Interviewer: The target is a polyketide synthase subunit from Burkholderia gladioli: MMQTTLAAVQPDTEKALEIQNWMIAYLVKQSGIDYAEINLDKEFIDYGFDSAAALRMVGDLEDYLERKLSPSLPYEYPTVAQLSRALAVGR

The starting nanobody, numbered sequentially like the target, is: DVQLQASGGGSVQAGGSLRLSCVASQNIDDFHTLGWYRQVPGSQRERVALIIGGNIAYAGSVEGRFTISRDNAKNSIYLQMNNLKPEDSAVYYCRAKLKFEYWGQGTQVTVSS

In silico complex, binder last:
């Protein structure tokens, strides 16, 4: 567990970490992935996501964030780390 | 529906210690973002300590003196406050967020010189 100062946690970084937490919960609870297998830099395809799973995740992200999202996002940003940062800045 | 109940505040001399507790009515788990915030009258509520994304972050003014922790089995969030200073006097609020944001009702901490 890393420890840092709050001055180093910028608002976009804090939002990215909140979205990251939601996505990790989603992978474990909805997609049935073992928490021990979660890697923030692992691509969704390597978790076994097909097109239907990716579209389903985008739809669930839209409900969580309460905004419209491009269905191409998991292909442009194919990891939890990349997608959460992109979503935090408005993508 | 998650409700948070804060407790453990009180009056203490400078240099003293207090332990704040926040009990959730339903399970909190490792995915929740958790925190303690504080507010003095006339000021904005400020972040004191966060557990977010597997990380712990502290305000610089409390680092080394305060420790945030959680006990998922007890649905509880804690703030251990050591070496308290008069400037730590405030109402302290706990927060939990995954999809929805929940706040405790606040507990007053008063540190006299």
């Amino acid at each position: 567990m890393m420890q840092t100062t709050l001055a180093a946690v910028q608002p976009d970084t804090e939002k990215a970490l909140e979205i990251q937490n939601w996505m990790i919960a989603y992978l474990v609870k909805q997609s049935g992935i073992d928490y021990a297998e979660i890697n923030l830099d692992k691509e969704f395809i390597d978790y076994g996501f097909d097109s239907a799973a990716a579209l389903r995740m985008v739809g669930d992200l839209e409900d969580y964030l309460e905004r419209k999202l491009s269905p191409s996002l998991p292909y442009e940003y194919p990891t939890v780390a990349q997608l959460s940062r992109a979503l935090a800045v408005g993508r | 529906d998650v409700q948070l109940q804060a407790s453990g505040g009180g009056s203490v001399q400078a240099g003293g210690s207090l332990r704040l507790s926040c009990v959730a009515s339903q399970n909190i788990d490792d995915f929740h973002t958790l925190g303690w915030y504080r507010q003095v009258p006339g000021s904005q509520r400020e972040r004191v300590a966060l557990i977010i994304g597997g990380n712990i972050a502290y305000a610089g003014s409390v680092e080394g003196r305060f420790t945030i922790s959680r006990d998922n089995a007890k649905n509880s969030i804690y703030l251990q406050m050591n070496n308290l200073k008069p400037e730590d006097s405030a109402v302290y609020y706990c927060r939990a967020k995954l999809k929805f944001e929940y706040w405790g009702q606040g507990t007053q901490v008063t540190v006299s010189s």

Every structure and outcome here is computed, not measured.

Should I expect L98A with F100R to leave binding intact, or change it?

Designer: Change it for the worse, the prediction says. In CDR3, Leu98 rests against the target's Trp22, while Phe100 has no lasting partner. The variant finds no reliable pose; alanine may be too small to cover a target ring.

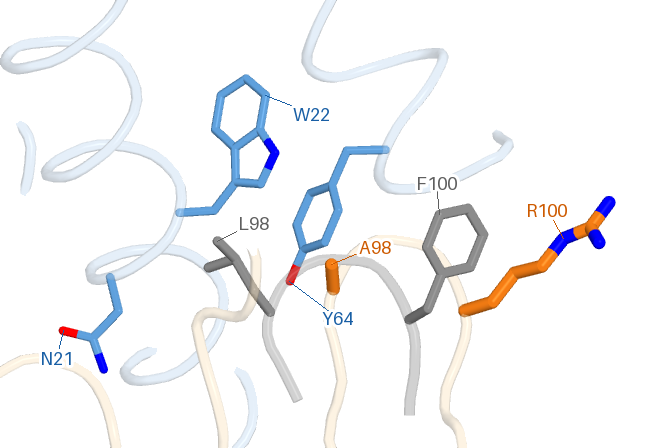
L98A and F100R near target Asn21, Trp22 and Tyr64, with old side chains gray, new ones orange and target residues blue. Here and below, any dashes link polar atoms that lie close in one sampled model; the text goes by what most predictions agree on, which may be fewer bonds.

Interviewer: Suppose we introduce D29S and A57V. What happens?

Designer: Predicted binding decreases. Asp29 in CDR1 forms a salt bridge with target Lys29, which neutral serine cannot. Ala57 in CDR2 lies against target Thr4 and Leu6, where valine might be cramped. With the pose uncertain, either could be responsible.

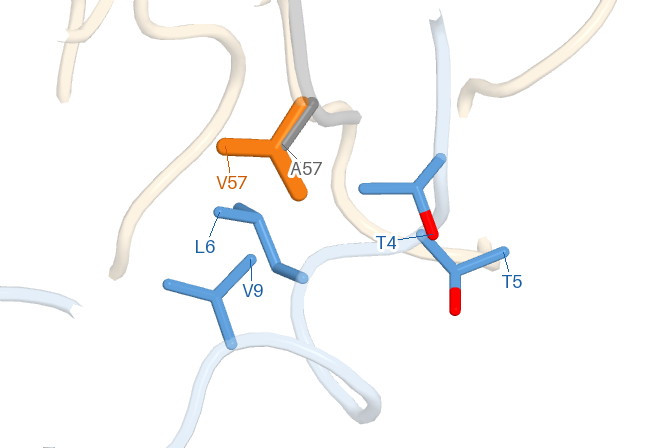
A57V overlaid on the earlier pose, by target Thr4 and Leu6.

Interviewer: Evaluate the effect of T33Q and I56W.

Designer: Predicted affinity drops sharply. Thr33 hydrogen-bonds to target Asn21. Ile56 touches target Met1 and pairs its backbone with Met2 and Thr4, as strands do in a sheet. No convincing complex emerges, perhaps because the larger replacements don't fit.

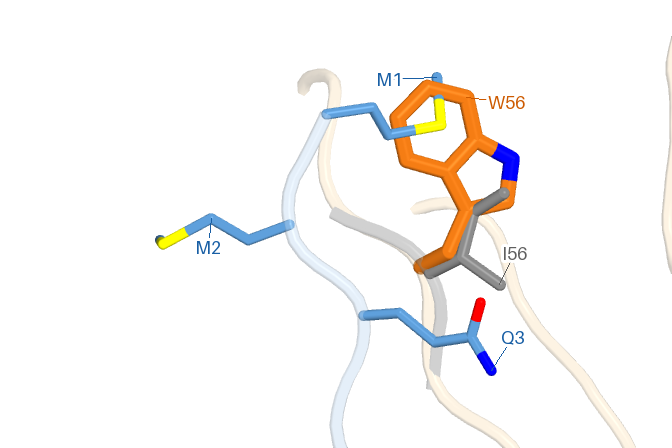
I56W overlaid on the earlier pose, by target Met1, Met2 and Gln3.

Interviewer: How is binding affected by A57V with A59I?

Designer: Very negatively, in the prediction. Both alanines sit by target Leu6, though Ala59 only grazes it. The pose becomes unreliable, suggesting little room for branched side chains there.

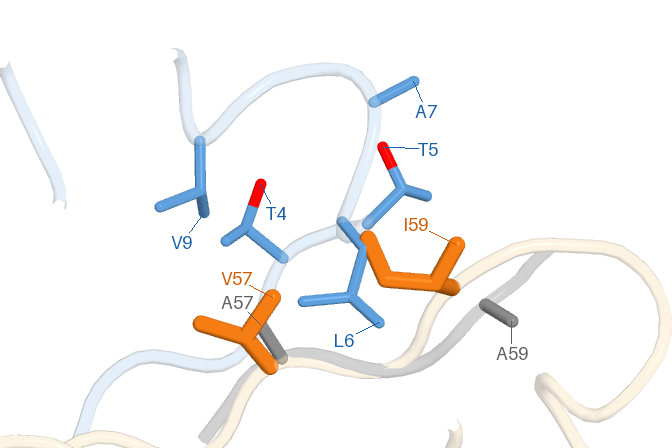
A57V and A59I overlaid on the earlier pose, by target Thr4 and Leu6.

Interviewer: Rate I52N plus A57V: helps, hurts or neutral?

Designer: It's predicted to hurt. Ile52 in CDR2 lies against Glu14 and Leu17 of a target helix, and polar asparagine is a poor partner for leucine. No clear pose results. A57V has lost with each companion, making it suspect, though it never appears alone.

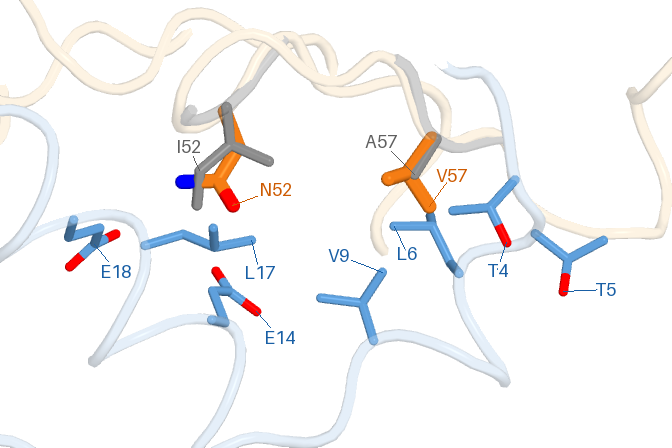
I52N and A57V overlaid on the earlier pose, by target Leu6, Glu14 and Leu17.

Interviewer: Tell me if G53L with I56R compromises binding.

Designer: Yes, predicted binding suffers badly. Gly53's backbone hydrogen-bonds to target Asn21, a close approach that leucine might obstruct. Arginine puts a charge where Ile56 meets the target's oily Met1. The modelled placement is too uncertain to tell which matters.

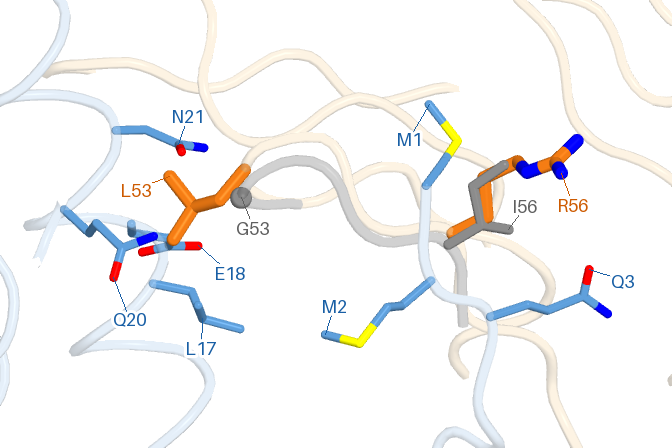
G53L and I56R overlaid on the earlier pose, by target Met1 and Asn21.

Interviewer: Should I expect A59V and L98V to change binding?

Designer: Yes, much for the worse, as modelled. Valine adds bulk beside target Leu6 and shortens the side chain that reaches target Trp22. Either might explain why the variant fails to settle. The starting design remains the incumbent.

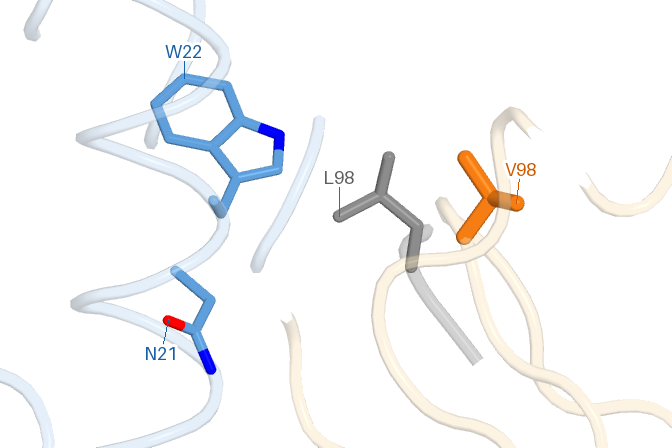
L98V near target Asn21 and Trp22.

Interviewer: Say we introduce T33V and G54F. What happens?

Designer: Predicted binding increases, and this becomes the incumbent. Val33 trades threonine's hydrogen bond to target Asn21 for packing on Glu18. Gly54 only brushed target Met1 and Met2; Phe54 pairs backbones with Met2 and leans on Tyr35.

CDR1 also shifts. Binder His32 now bonds to target Asn21 and touches Trp22 and Tyr64, while binder Asp29 loses target Lys29 and binder Phe31 leaves target Ile24 and Ala25. The new contacts apparently outweigh the losses, but the swaps share the credit.

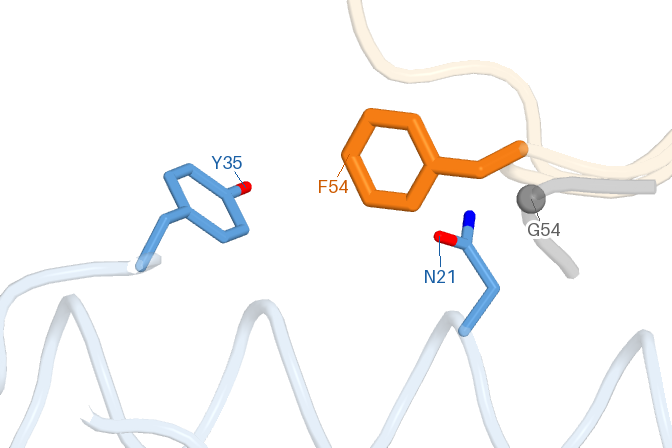
G54F near target Asn21 and Tyr35.

Interviewer: Evaluate L98F together with F100R.

Designer: Predicted affinity increases, giving a new incumbent. Leu98, by now making a backbone hydrogen bond to target Tyr64, gives way to a phenylalanine that packs on that residue; binder Lys99 supplies a backbone bond instead. Phe100 hardly reached target Glu66, whereas positive Arg100 forms a salt bridge with it. F100R lost alongside L98A in the first step, so its value may depend on position 98 or the shifted interface.

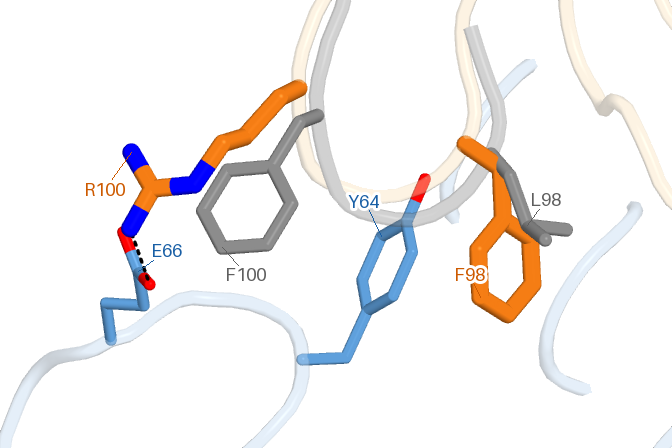
L98F and F100R near target Tyr64 and Glu66.

Interviewer: How do G53Y and F54L affect binding?

Designer: Very negatively, by prediction. Tyrosine fills a spot near target Met1 and Asn21 that had no side chain, and leucine removes the ring against target Tyr35. There is no dependable pose. As with G53L, crowding at 53 is plausible.

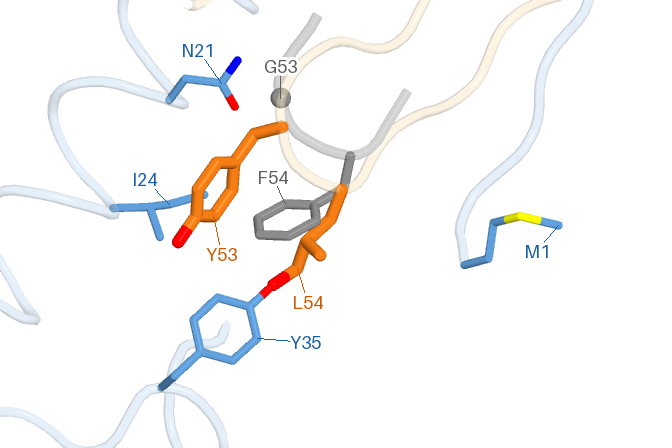
G53Y and F54L near target Met1, Asn21 and Tyr35.

Interviewer: Rate H32K with F54Y.

Designer: It's predicted to hurt greatly. His32 nestles among target Glu18, Asn21, Trp22 and Tyr64; flexible Lys32 holds none steadily. Tyr54 keeps phenylalanine's contacts and adds target Asn21, Ile24 and Ala25. Elsewhere, binder Asp30 loses its bridge to target Lys29, and framework Arg47 its bonds to the target backbone. Losing histidine looks the likelier cause, and added contacts evidently don't guarantee improvement.

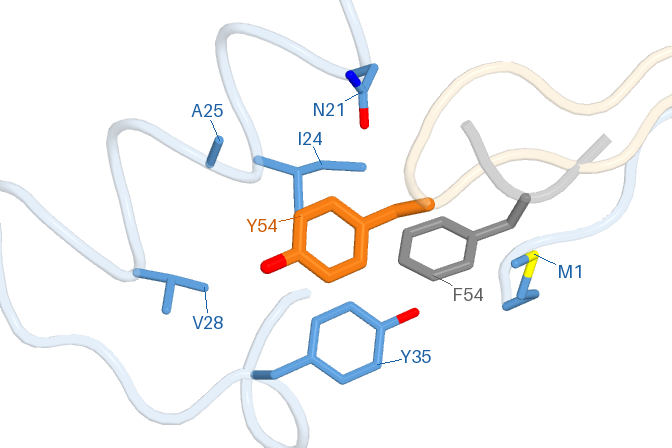
F54Y near target Asn21, Ile24, Ala25 and Tyr35.

Interviewer: Tell me whether F98I and R100S compromise binding.

Designer: Severely, the prediction says. They remove the ring against target Tyr64 and the charge facing target Glu66, leaving no trustworthy pose. That fits a preference for aromatic packing and charge pairing here, without separating the two.

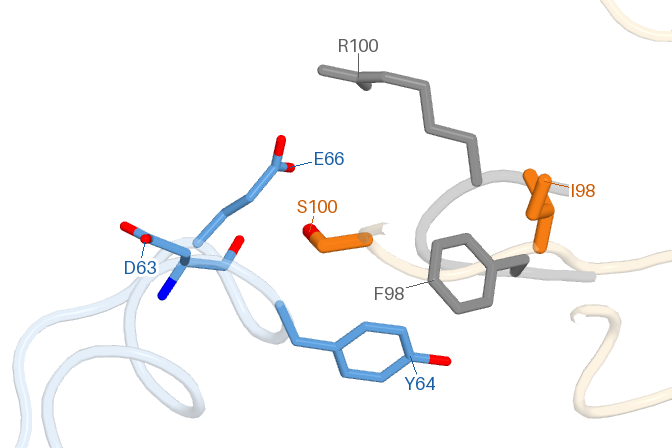
F98I and R100S overlaid on the earlier pose, by target Tyr64 and Glu66.

Interviewer: Would H32K with A59H leave binding intact?

Designer: No, predicted binding is far worse. Lysine again replaces the compact ring that bonds to target Asn21, while histidine enlarges a position skirting target Leu6. No firm pose appears. Both positions have fared badly before, always in pairs.

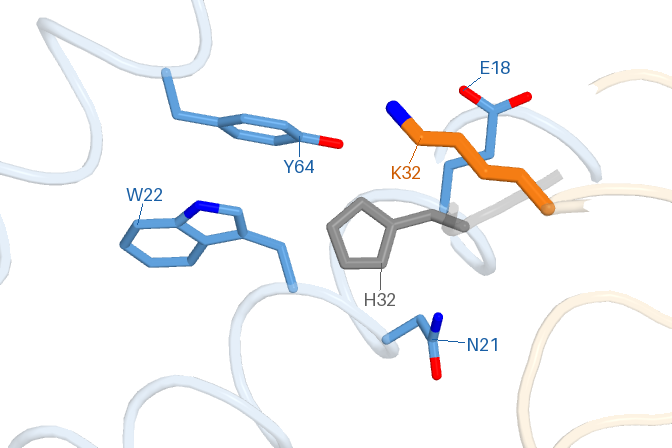
H32K near target Glu18, Asn21, Trp22 and Tyr64.

Interviewer: If we introduce D30P and R100P, what happens?

Designer: Predicted binding falls steeply. Asp30 bridges to target Lys29, and Arg100 to target Glu66. Proline removes those charges and constrains the backbone, either of which could account for the unresolved pose.

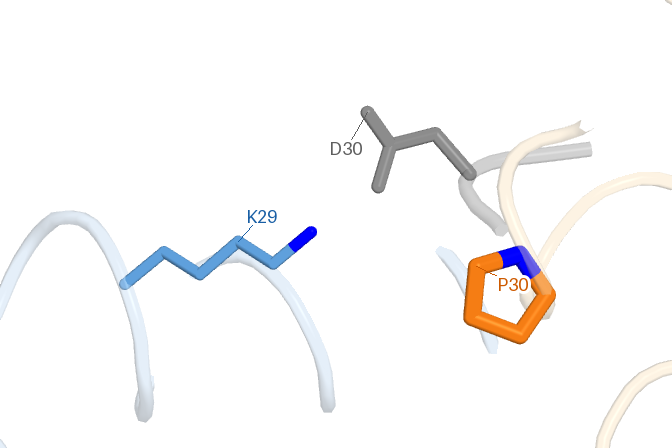
D30P overlaid on the earlier pose, by target Lys29.

Interviewer: Evaluate R95T and K97Q.

Designer: Predicted affinity decreases greatly. In CDR3, Arg95 pairs with target Glu14 and Lys97 with target Glu18. Glutamine should ease repulsion from nearby target Lys15, but neutral residues cannot keep the salt bridges. The loss of a clear pose suggests this acidic helix face needs positive partners.

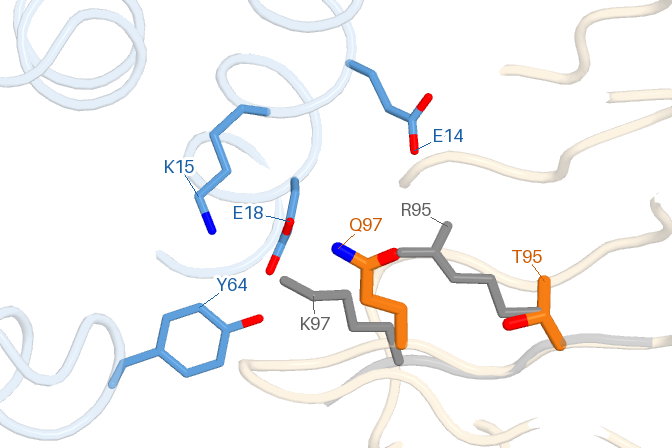
R95T and K97Q overlaid on the earlier pose, by target Glu14, Lys15 and Glu18.

Interviewer: How is binding affected by N55I and E101D?

Designer: Very positively, as computed, and this takes over as the incumbent. Asn55 touched target Leu17; Ile55 packs on both Leu17 and Met2, nonpolar company that suits it. Position 101 has no steady contact either way, so isoleucine is the likelier contributor, though it isn't isolated. Meanwhile binder Lys99 adjusts its hold on target Asp63, and Phe54 leaves target Tyr35, so that ring contact seems dispensable.

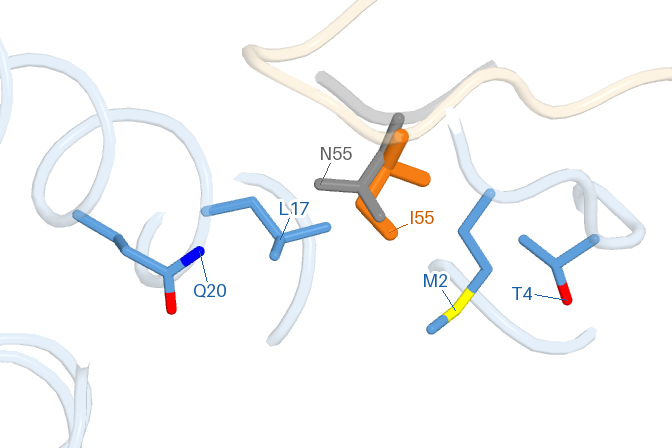
N55I near target Met2 and Leu17.

Interviewer: Rate Y58L plus K97H.

Designer: It hurts predicted binding a lot. Leu58 keeps the backbone pairing with target Thr4 and Leu6 but loses tyrosine's packing on Gln3. His97, usually uncharged, still touches target Glu18, but with a hydrogen bond in place of the salt bridge. Both losses could matter.

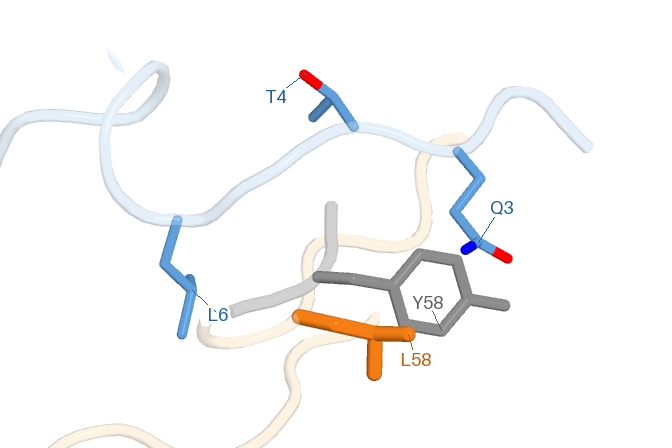
Y58L near target Gln3, Thr4 and Leu6.

Interviewer: Tell me if I52A and Y58R compromise binding.

Designer: Yes, heavily, in the model. Alanine probably leaves a gap against target Glu14 and Leu17, and arginine replaces the ring lying on target Gln3. The variant has no credible placement.

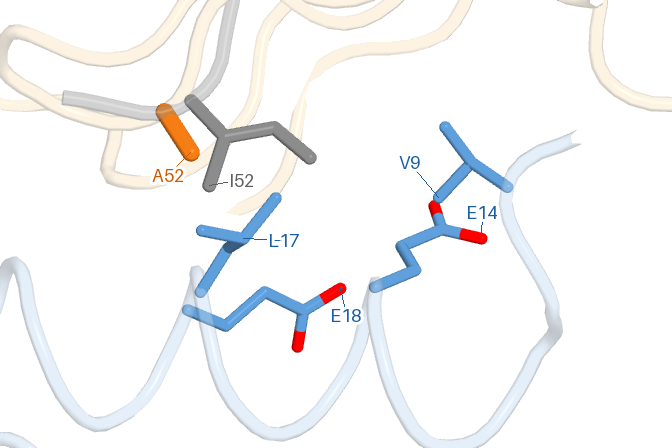
I52A near target Glu14 and Leu17.

Interviewer: Should I expect I55F with Y58F to change binding?

Designer: Yes, the prediction is far worse. Yet Phe55 still packs on target Met2 and Leu17, Phe58 keeps tyrosine's contacts with the target strand, and binder Phe54 regains target Tyr35. The contacts don't explain this drop.

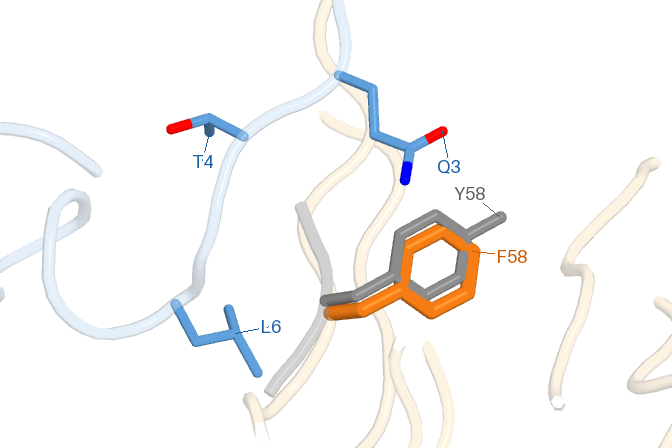
Y58F near target Gln3, Thr4 and Leu6.

Interviewer: Which design comes out best?

Designer: The incumbent carrying T33V, G54F, L98F, F100R, N55I and E101D. It has a confidently modelled interface and is predicted to bind far better than the start: DVQLQASGGGSVQAGGSLRLSCVASQNIDDFHVLGWYRQVPGSQRERVALIIGFIIAYAGSVEGRFTISRDNAKNSIYLQMNNLKPEDSAVYYCRAKFKRDYWGQGTQVTVSS

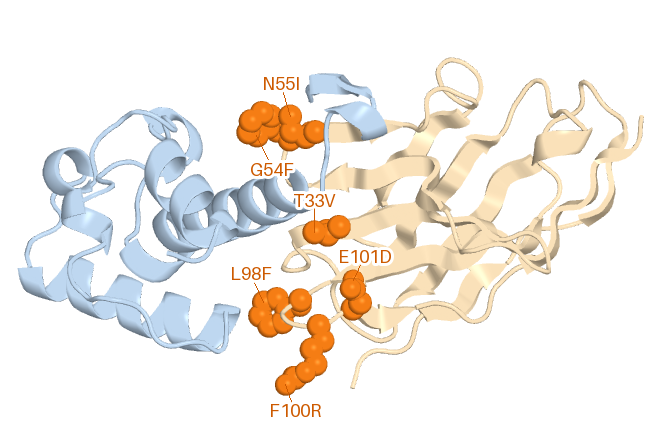
The final complex, target pale blue and binder pale orange, with side chains changed from the start as orange spheres.

Interviewer: What does this target want from a binder?

Designer: The predictions favor a CDR2 that pairs backbones with the target's N-terminal strand through binder Phe54, Ile56 and Tyr58, with isoleucines at 52 and 55 covering target Leu17. They favor binder His32 by target Asn21 and Trp22, valine at 33 against target Glu18, and an aromatic at 98 against target Tyr64.

Charges should complement the target: binder Arg47 and Arg95 for Glu14, Lys97 for Glu18, Lys99 for Asp63, Arg100 for Glu66, and Asp30 for Lys29.

With the caveat that every swap comes paired, the predictions argue against enlarging binder positions 53, 57 or 59, shrinking 52, neutralizing those charges, or replacing His32, Ile56 or Tyr58.